Redesigning a minibinder against a Trichoplax CARD protein

The target is a CARD domain-containing protein from Trichoplax sp. H2.

Target sequence: MEGWNYIDNALRIYENHLCDHLPIEELLTDIKNENLISEEEYKLINSKSSRQQKNRTLCSLLKSKKKDKTNMTSFCNLLCLQPDLKVQKFGWILHDAANDSGTVTNSKL

Starting binder sequence: NVEEAIDKLMDILLEASQEIKRLVREGKLVTEEQVKEVYSNKLDEKIGDFPLSDEERSRVKKKLSEMISWMAENIMAQAAQ

Predicted complex (target, then binder):
Amino acid sequence: MEGWNYIDNALRIYENHLCDHLPIEELLTDIKNENLISEEEYKLINSKSSRQQKNRTLCSLLKSKKKDKTNMTSFCNLLCLQPDLKVQKFGWILHDAANDSGTVTNSKL
Amino acid sequence: NVEEAIDKLMDILLEASQEIKRLVREGKLVTEEQVKEVYSNKLDEKIGDFPLSDEERSRVKKKLSEMISWMAENIMAQAAQ
């Protein structure tokens, strides 16, 4: 369980990058289908007026939740399918943090 | 240093992904192993641009080979959709 604080730390460190770059309108249904958020949380995110507020809300919800390797791997896969290379790079970094306690990734992005 | 090299080489490999994905869609790369080989060849070509000792180079290659394996898996899964 102690290794999972690196995932939360990676989310905290990279939150501004995520807020600027994550194409949440294209991802949100898949995020719900992977059970990373509830139907109620999906509606909450959709109620926000801007992409940046939607992304900030998502990051806050993800930080508040119990995480396991399977769910985080699924989230990382969704990121790596995006056309934006910075989003793909964050997917790599987060996947590494989930599997290796972030030895390399804590200083990147 | 090692962390800087990994960061910049990740950017290089991600840029190469666009051509690799195209080759997979066109059927010119058909196995995960072929995709890994293309990535690994690009890594070997570009890693020499960094002032790394032999030991540092080995560490960089090890880490990025793990990431290459995961990328190749993702590309082949994406192509199957």

However plausible they seem, the structures and binding effects described here are computed predictions, not measurements.

Round 1 makes two changes to the binder, E3Q+N74H, and the predicted outcome is a decline in binding. E3 only grazes the target's T103, and Q3 has no lasting partner. H74 rests against target N77, where N74 brushed both N77 and C80, and the binder's L14 gains contact with target Q88. These contacts do not explain the decline. The starting design remains the current lead.

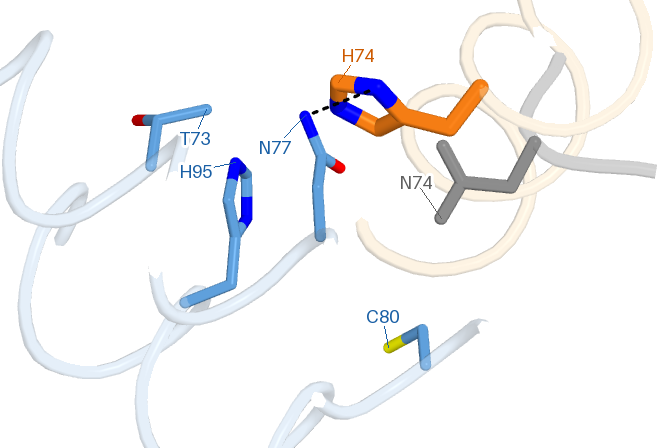
N74H, with the old side chain in gray, the new one in orange, and target T73, N77, C80 and H95 in blue. Throughout, dashed lines are the polar contacts of just the one model drawn; the description keeps to bonds found in a majority of the models.

In round 2, D7E+L14T produces far looser predicted binding than the current lead. On the binder's first helix, D7 forms a salt bridge with target K89, while L14 lies against K89 and W92. The variant cannot be placed reliably on the target. Small, polar threonine probably covers this surface poorly, although the longer acid at position 7 may contribute.

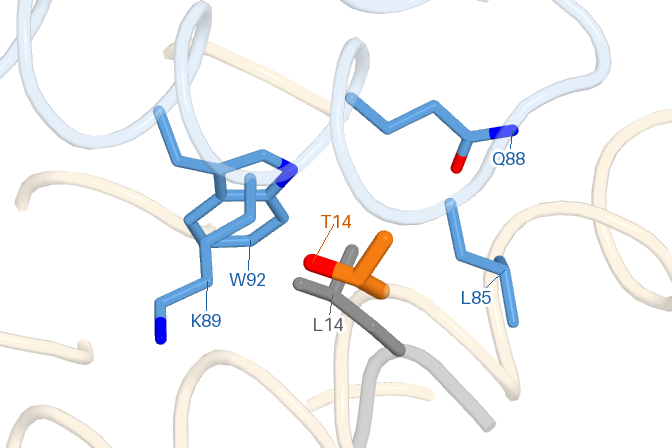
L14T beside target L85, Q88, K89 and W92.

Against the current lead, M71I in round 3 is predicted to make a better binder. This position on the third helix touches target W92 both before and after, and binder L14 picks up target Q88. Isoleucine is branched and less flexible than methionine, so it may offer the tryptophan ring a firmer hydrophobic surface. M71I is carried forward.

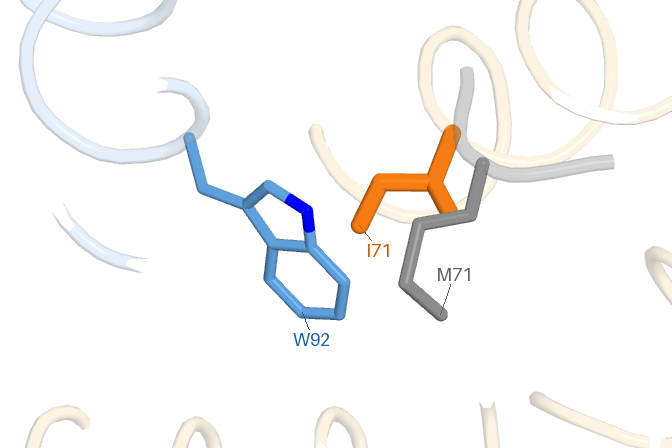
M71I next to target W92.

In the M67Q variant of round 4, modelled recognition of the target is poorer than in the current lead. M67, on the third helix, lies against target W92. Glutamine keeps that contact and adds a hydrogen bond to the W92 backbone. In this setting, the bond may not repay the cost of taking a polar amide out of water.

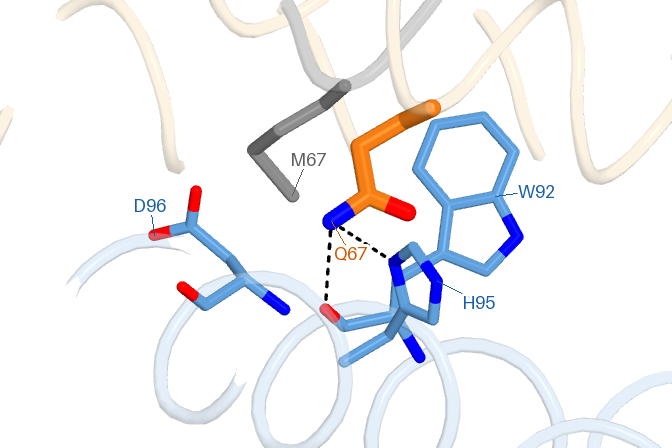
M67Q with target W92, H95 and D96.

Round 5 introduces L14I+E66R+M67Q, and the computed outcome is an improvement in binding. I14 keeps leucine's contacts with target Q88, K89 and W92 and adds L85. E66 had no stable partner, whereas R66 forms a salt bridge with target D96 and touches N99. Q67 again meets target W92 and bonds to its backbone, now also touching D96 and hydrogen bonding to H95. Among other shifts, binder W70 moves its hydrogen bond from target H95 to N77, I71 gains target C80, and M10 loses target I93.

Since M67Q alone was unfavorable, its companions probably either outweigh it or give it a better setting, but their shares cannot be separated. All three changes join M71I in the current lead.

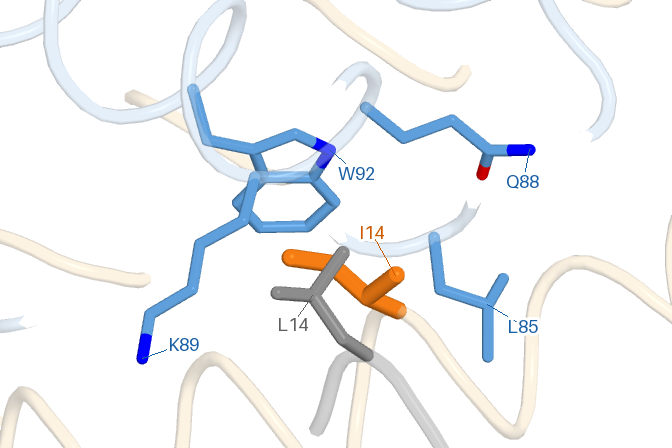
L14I among target L85, Q88, K89 and W92.

In round 6, K63W gives looser predicted binding than the current lead. K63, on the third helix, forms salt bridges with target D96 and D100. Tryptophan touches and hydrogen bonds to D96 but has no charge, and binder Q67 loses its bond to the target backbone. New contacts elsewhere apparently cannot replace a positive charge beside these acids.

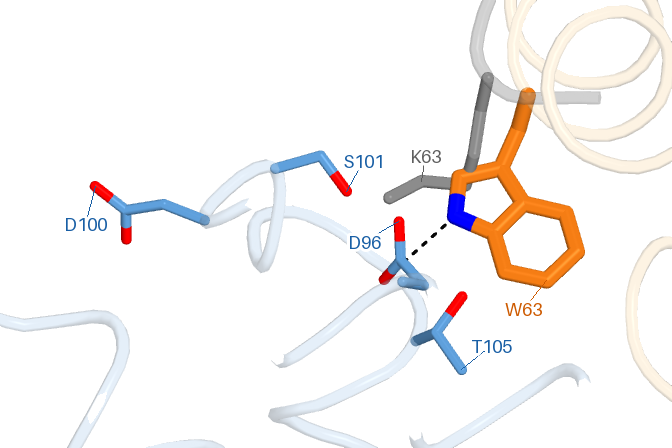
K63W near target D96, D100, S101 and T105.

Round 7's M10E+I14Y is predicted to leave a much poorer binder. M10 and I14 both lie against target K89 and W92, and without them no dependable bound arrangement emerges. Glutamate would bring charge into a hydrophobic contact, and tyrosine may be too bulky; either could be responsible.

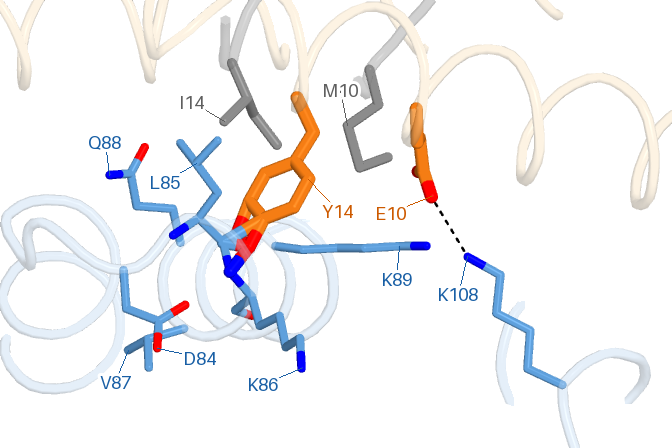
M10E+I14Y with target residues including L85, Q88 and K89.

In the I14T+R66G variant of round 8, predicted recognition is far poorer than in the current lead. The changes remove the isoleucine spanning target L85, Q88, K89 and W92 and the arginine paired with target D96, and the binder's placement becomes uncertain. Glycine may also weaken the third helix, so this round alone cannot identify the cause.

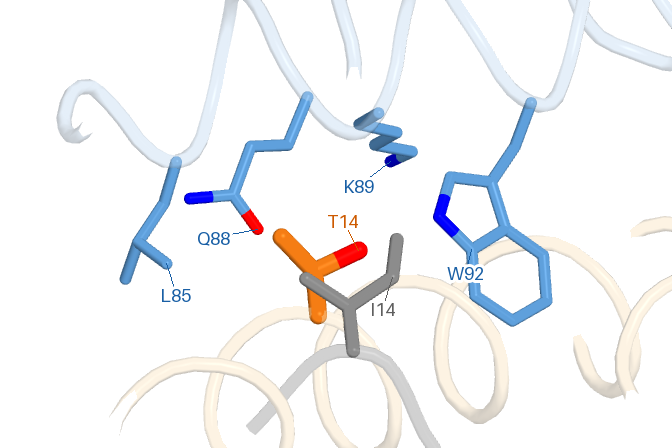
I14T facing target L85, Q88, K89 and W92.

Round 9 makes a single change, Q18L, and the expected outcome is essentially no change in binding. On the first helix, glutamine and leucine each touch target L85. A more hydrophobic side chain seems to earn little here, perhaps because the contact is peripheral. The current lead keeps Q18.

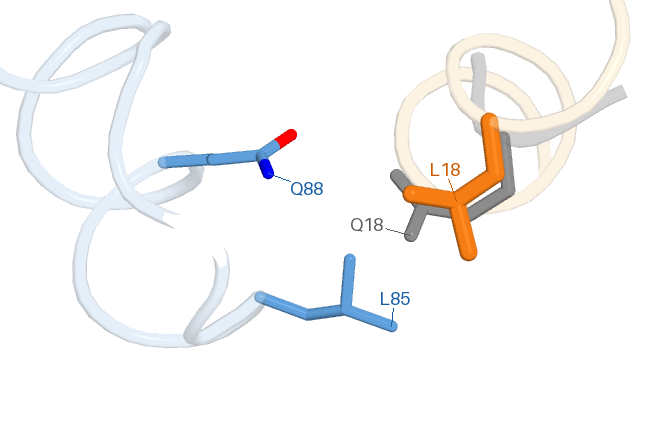
Q18L beside target L85 and Q88.

In round 10, D11F+S17F+W70F produces far looser computed binding than the current lead. D11 forms a salt bridge with target K89, and S17 skims target W92. W70 lies among target C76, C80, W92 and H95 and hydrogen bonds to N77. The variant yields no trustworthy model of the complex. Phenylalanine can supply neither polar interaction and may crowd position 17, but these effects cannot be told apart.

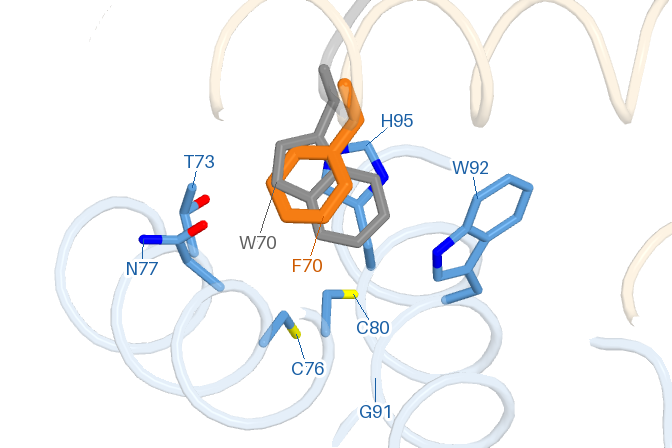
W70F with target residues including C76, N77, C80, W92 and H95.

Against the current lead, W70F+N74T in round 11 is predicted to give a poorer binder. F70 touches target C76, N77, C80 and H95, but lacks tryptophan's contact with W92 and its hydrogen bond to N77. T74 keeps asparagine's contact with target N77, bonds to it and reaches L81. Because position 74 gains contacts, the smaller ring at 70 is the likelier cause, though it is not tested alone.

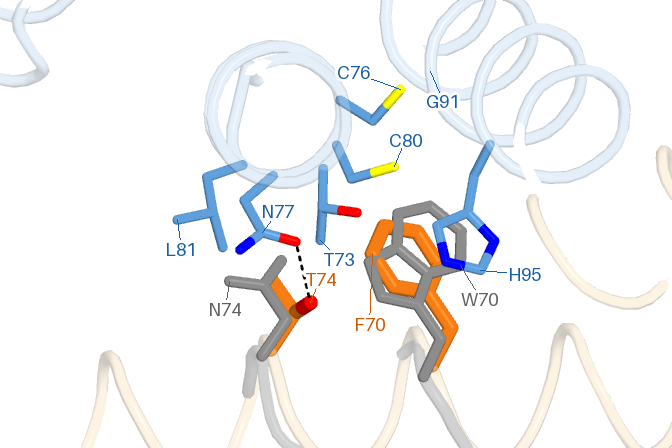
W70F+N74T near target C76, N77, C80, L81 and H95.

In the I14T variant of round 12, modelled recognition falls far below that of the current lead. I14 sits against target L85, Q88, K89 and W92, whereas the T14 binder has no clear position on the target. Threonine is branched like isoleucine but smaller and polar, which suggests that hydrophobic bulk is what matters. This change alone is enough for a loss like that of round 8.

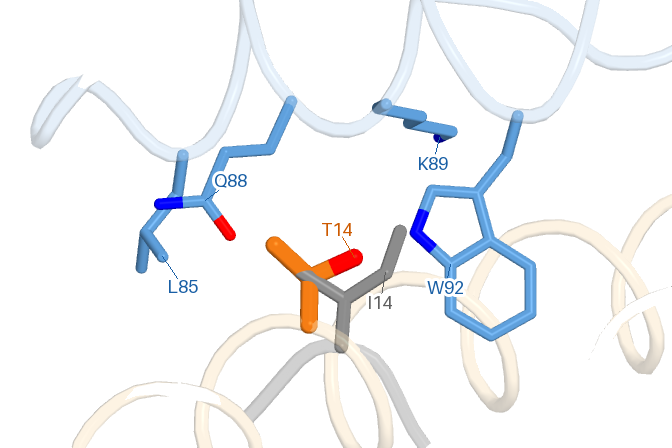
I14T alongside target L85, Q88, K89 and W92.

Round 13 applies I14L+R66N+I71M, and the predicted outcome is a steep decline in binding. L14 no longer reaches target L85, and N66 gives up the salt bridge with target D96 and the contact with N99. M71 touches target C80 and W92, as I71 did. The result supports the combined value of I14, R66 and I71 without ranking them.

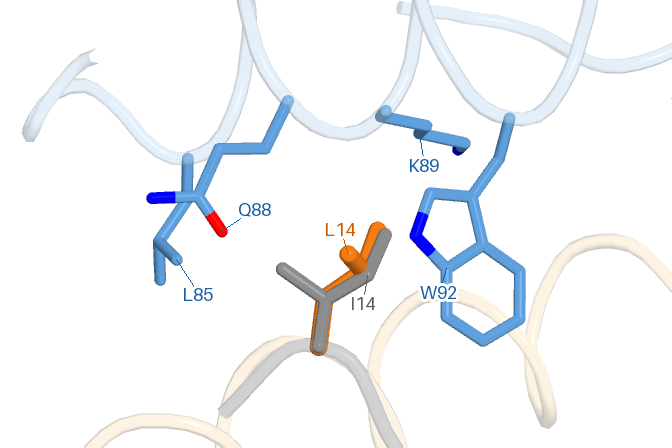
I14L with target L85, Q88, K89 and W92.

In round 14, K63R+Q67M+Q78Y produces predicted binding about equivalent to the current lead's. R63 preserves the salt bridges with target D96 and D100. M67 touches target W92 and D96 without glutamine's hydrogen bonds, Y78 replaces Q78 against target L81, and binder M10 and Y39 gain target I93 and W92, respectively. The changes may each be tolerated or may offset one another. None is kept.

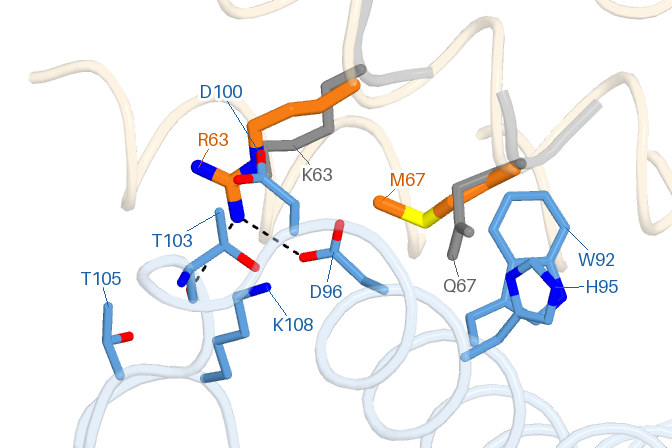
K63R+Q67M near target W92, H95, D96 and D100.

Round 15's S65G+N74L is predicted to make a better binder than the current lead. Position 65, on the third helix, has no persistent target contact with either residue. L74 retains asparagine's contact with target N77 and extends to L81. That hydrophobic pairing is the more plausible source of the gain, although S65G cannot be excluded. Both changes are carried forward.

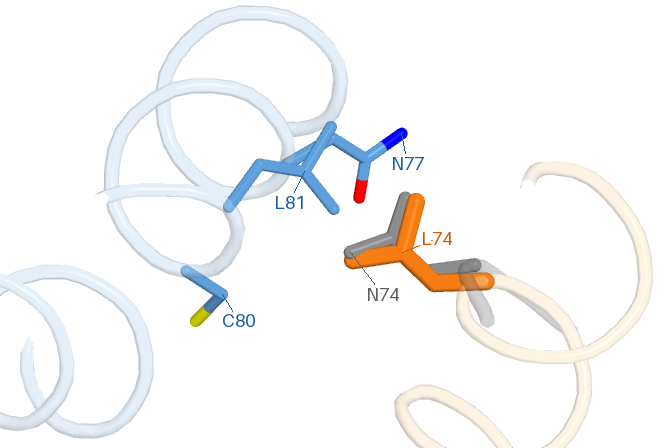
N74L beside target N77, C80 and L81.

In the S58A variant of round 16, computed recognition is about equal to that of the current lead. Neither serine nor alanine engages the target from this part of the third helix, which fits the neutral result. S58 stays.

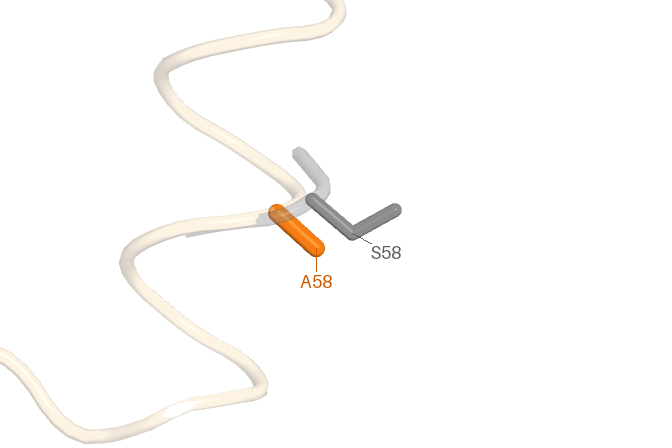
S58A, with no target residue near enough to be drawn.

Round 17 brings L13M+L74K, and the expected outcome is a decline in binding. M13 lies against target W92, as L13 did. K74 still meets target N77 but exchanges L81 for C80. Putting a charge where two leucines met may be the cost, though the more flexible methionine could also matter.

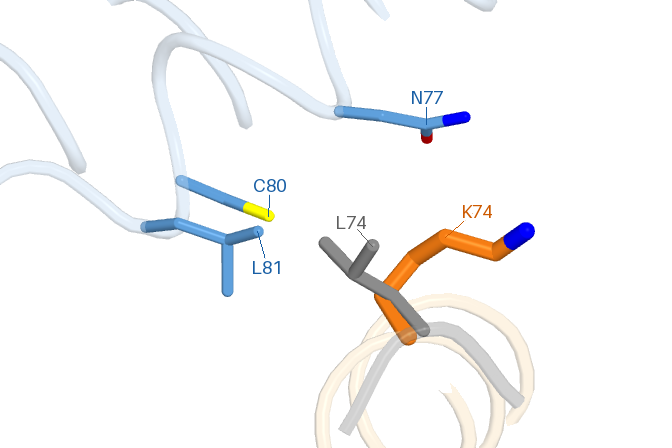
L74K with target N77, C80 and L81.

In round 18, K21N+R66K+L74G gives far looser predicted binding than the current lead. K21 hydrogen bonds to the backbone of target C80, whereas N21 merely grazes L81. R66 pairs with target D100 in this lead, and K66 preserves that bridge. G74 bonds to target N77 through its backbone but has no side chain to cover L81. Binder Q67 also loses its bond to target H95, and W70 its bond to N77 and contact with W92, suggesting that the disturbance spreads across the interface.

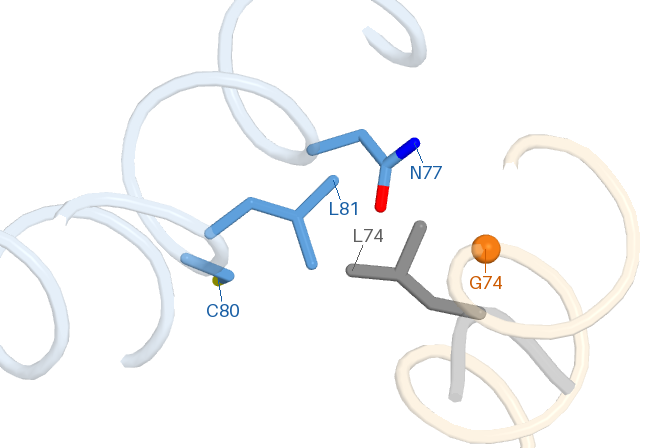
L74G near target N77, C80 and L81.

Against the current lead, E15D+Q67T in round 19 is predicted to leave a poorer binder. Either acid at position 15 only brushes target L85. T67 still touches target W92 but loses the contact with D96 and the hydrogen bonds to H95 and the W92 backbone, probably because it is too short. Binder K21 also loses its bond to target C80.

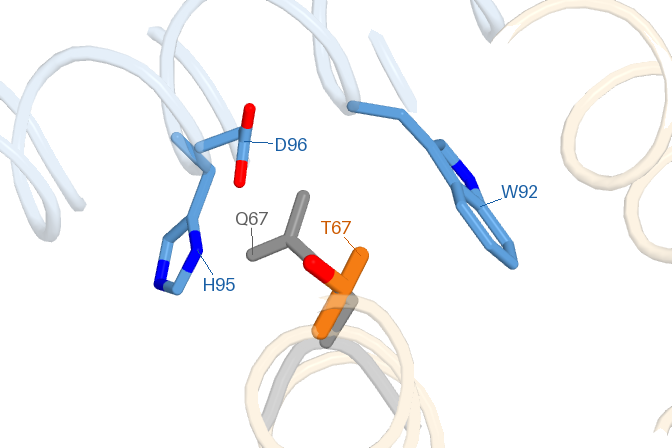
Q67T beside target W92, H95 and D96.

The best design overall is that of round 15, which carries L14I+S65G+E66R+M67Q+M71I+N74L. It is predicted to bind far better than the starting design, and its interface is modelled with confidence.

Final binder sequence: NVEEAIDKLMDILIEASQEIKRLVREGKLVTEEQVKEVYSNKLDEKIGDFPLSDEERSRVKKKLGRQISWIAELIMAQAAQ

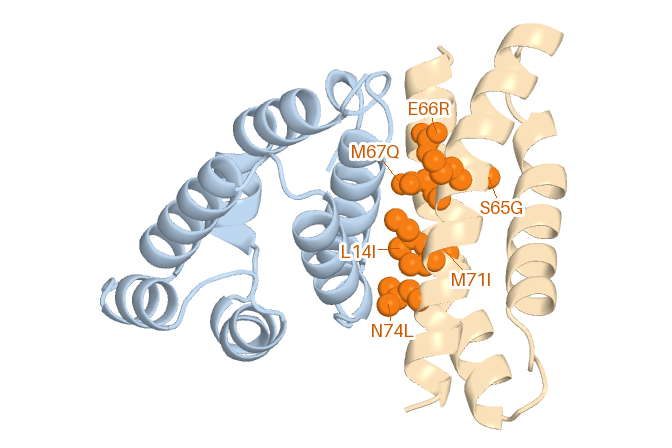
The whole final complex, with the target in pale blue, the binder in pale orange, and side chains that differ from the start as orange spheres.

The predictions favor a binder that surrounds target W92 with hydrophobic side chains from two helices: M10, L13 and I14 on the first, W70 and I71 on the third. The most direct evidence is for a medium-sized aliphatic residue at 14 and for isoleucine over methionine at 71. Combined changes suggest keeping tryptophan at 70, where it both covers target C76 and C80 and hydrogen bonds to N77, and leucine at 74, where it reaches target L81.

Around this core, they favor complementary charge, with acidic D7 and D11 facing target K89 and basic residues at 63 and 66 facing target D96 and D100. Binder position 67 appears to suit a long side chain, either methionine or, with suitable neighbors, glutamine. Positions 18 and 58 tolerate the substitutions tried. The clearest things to avoid are threonine at 14 and tryptophan in place of the charge at 63. Less certainly, because they appear only alongside other changes, the predictions also disfavor an acid at 10, aromatic rings at 11, 14 or 17, threonine at 67, and histidine, lysine or glycine at 74.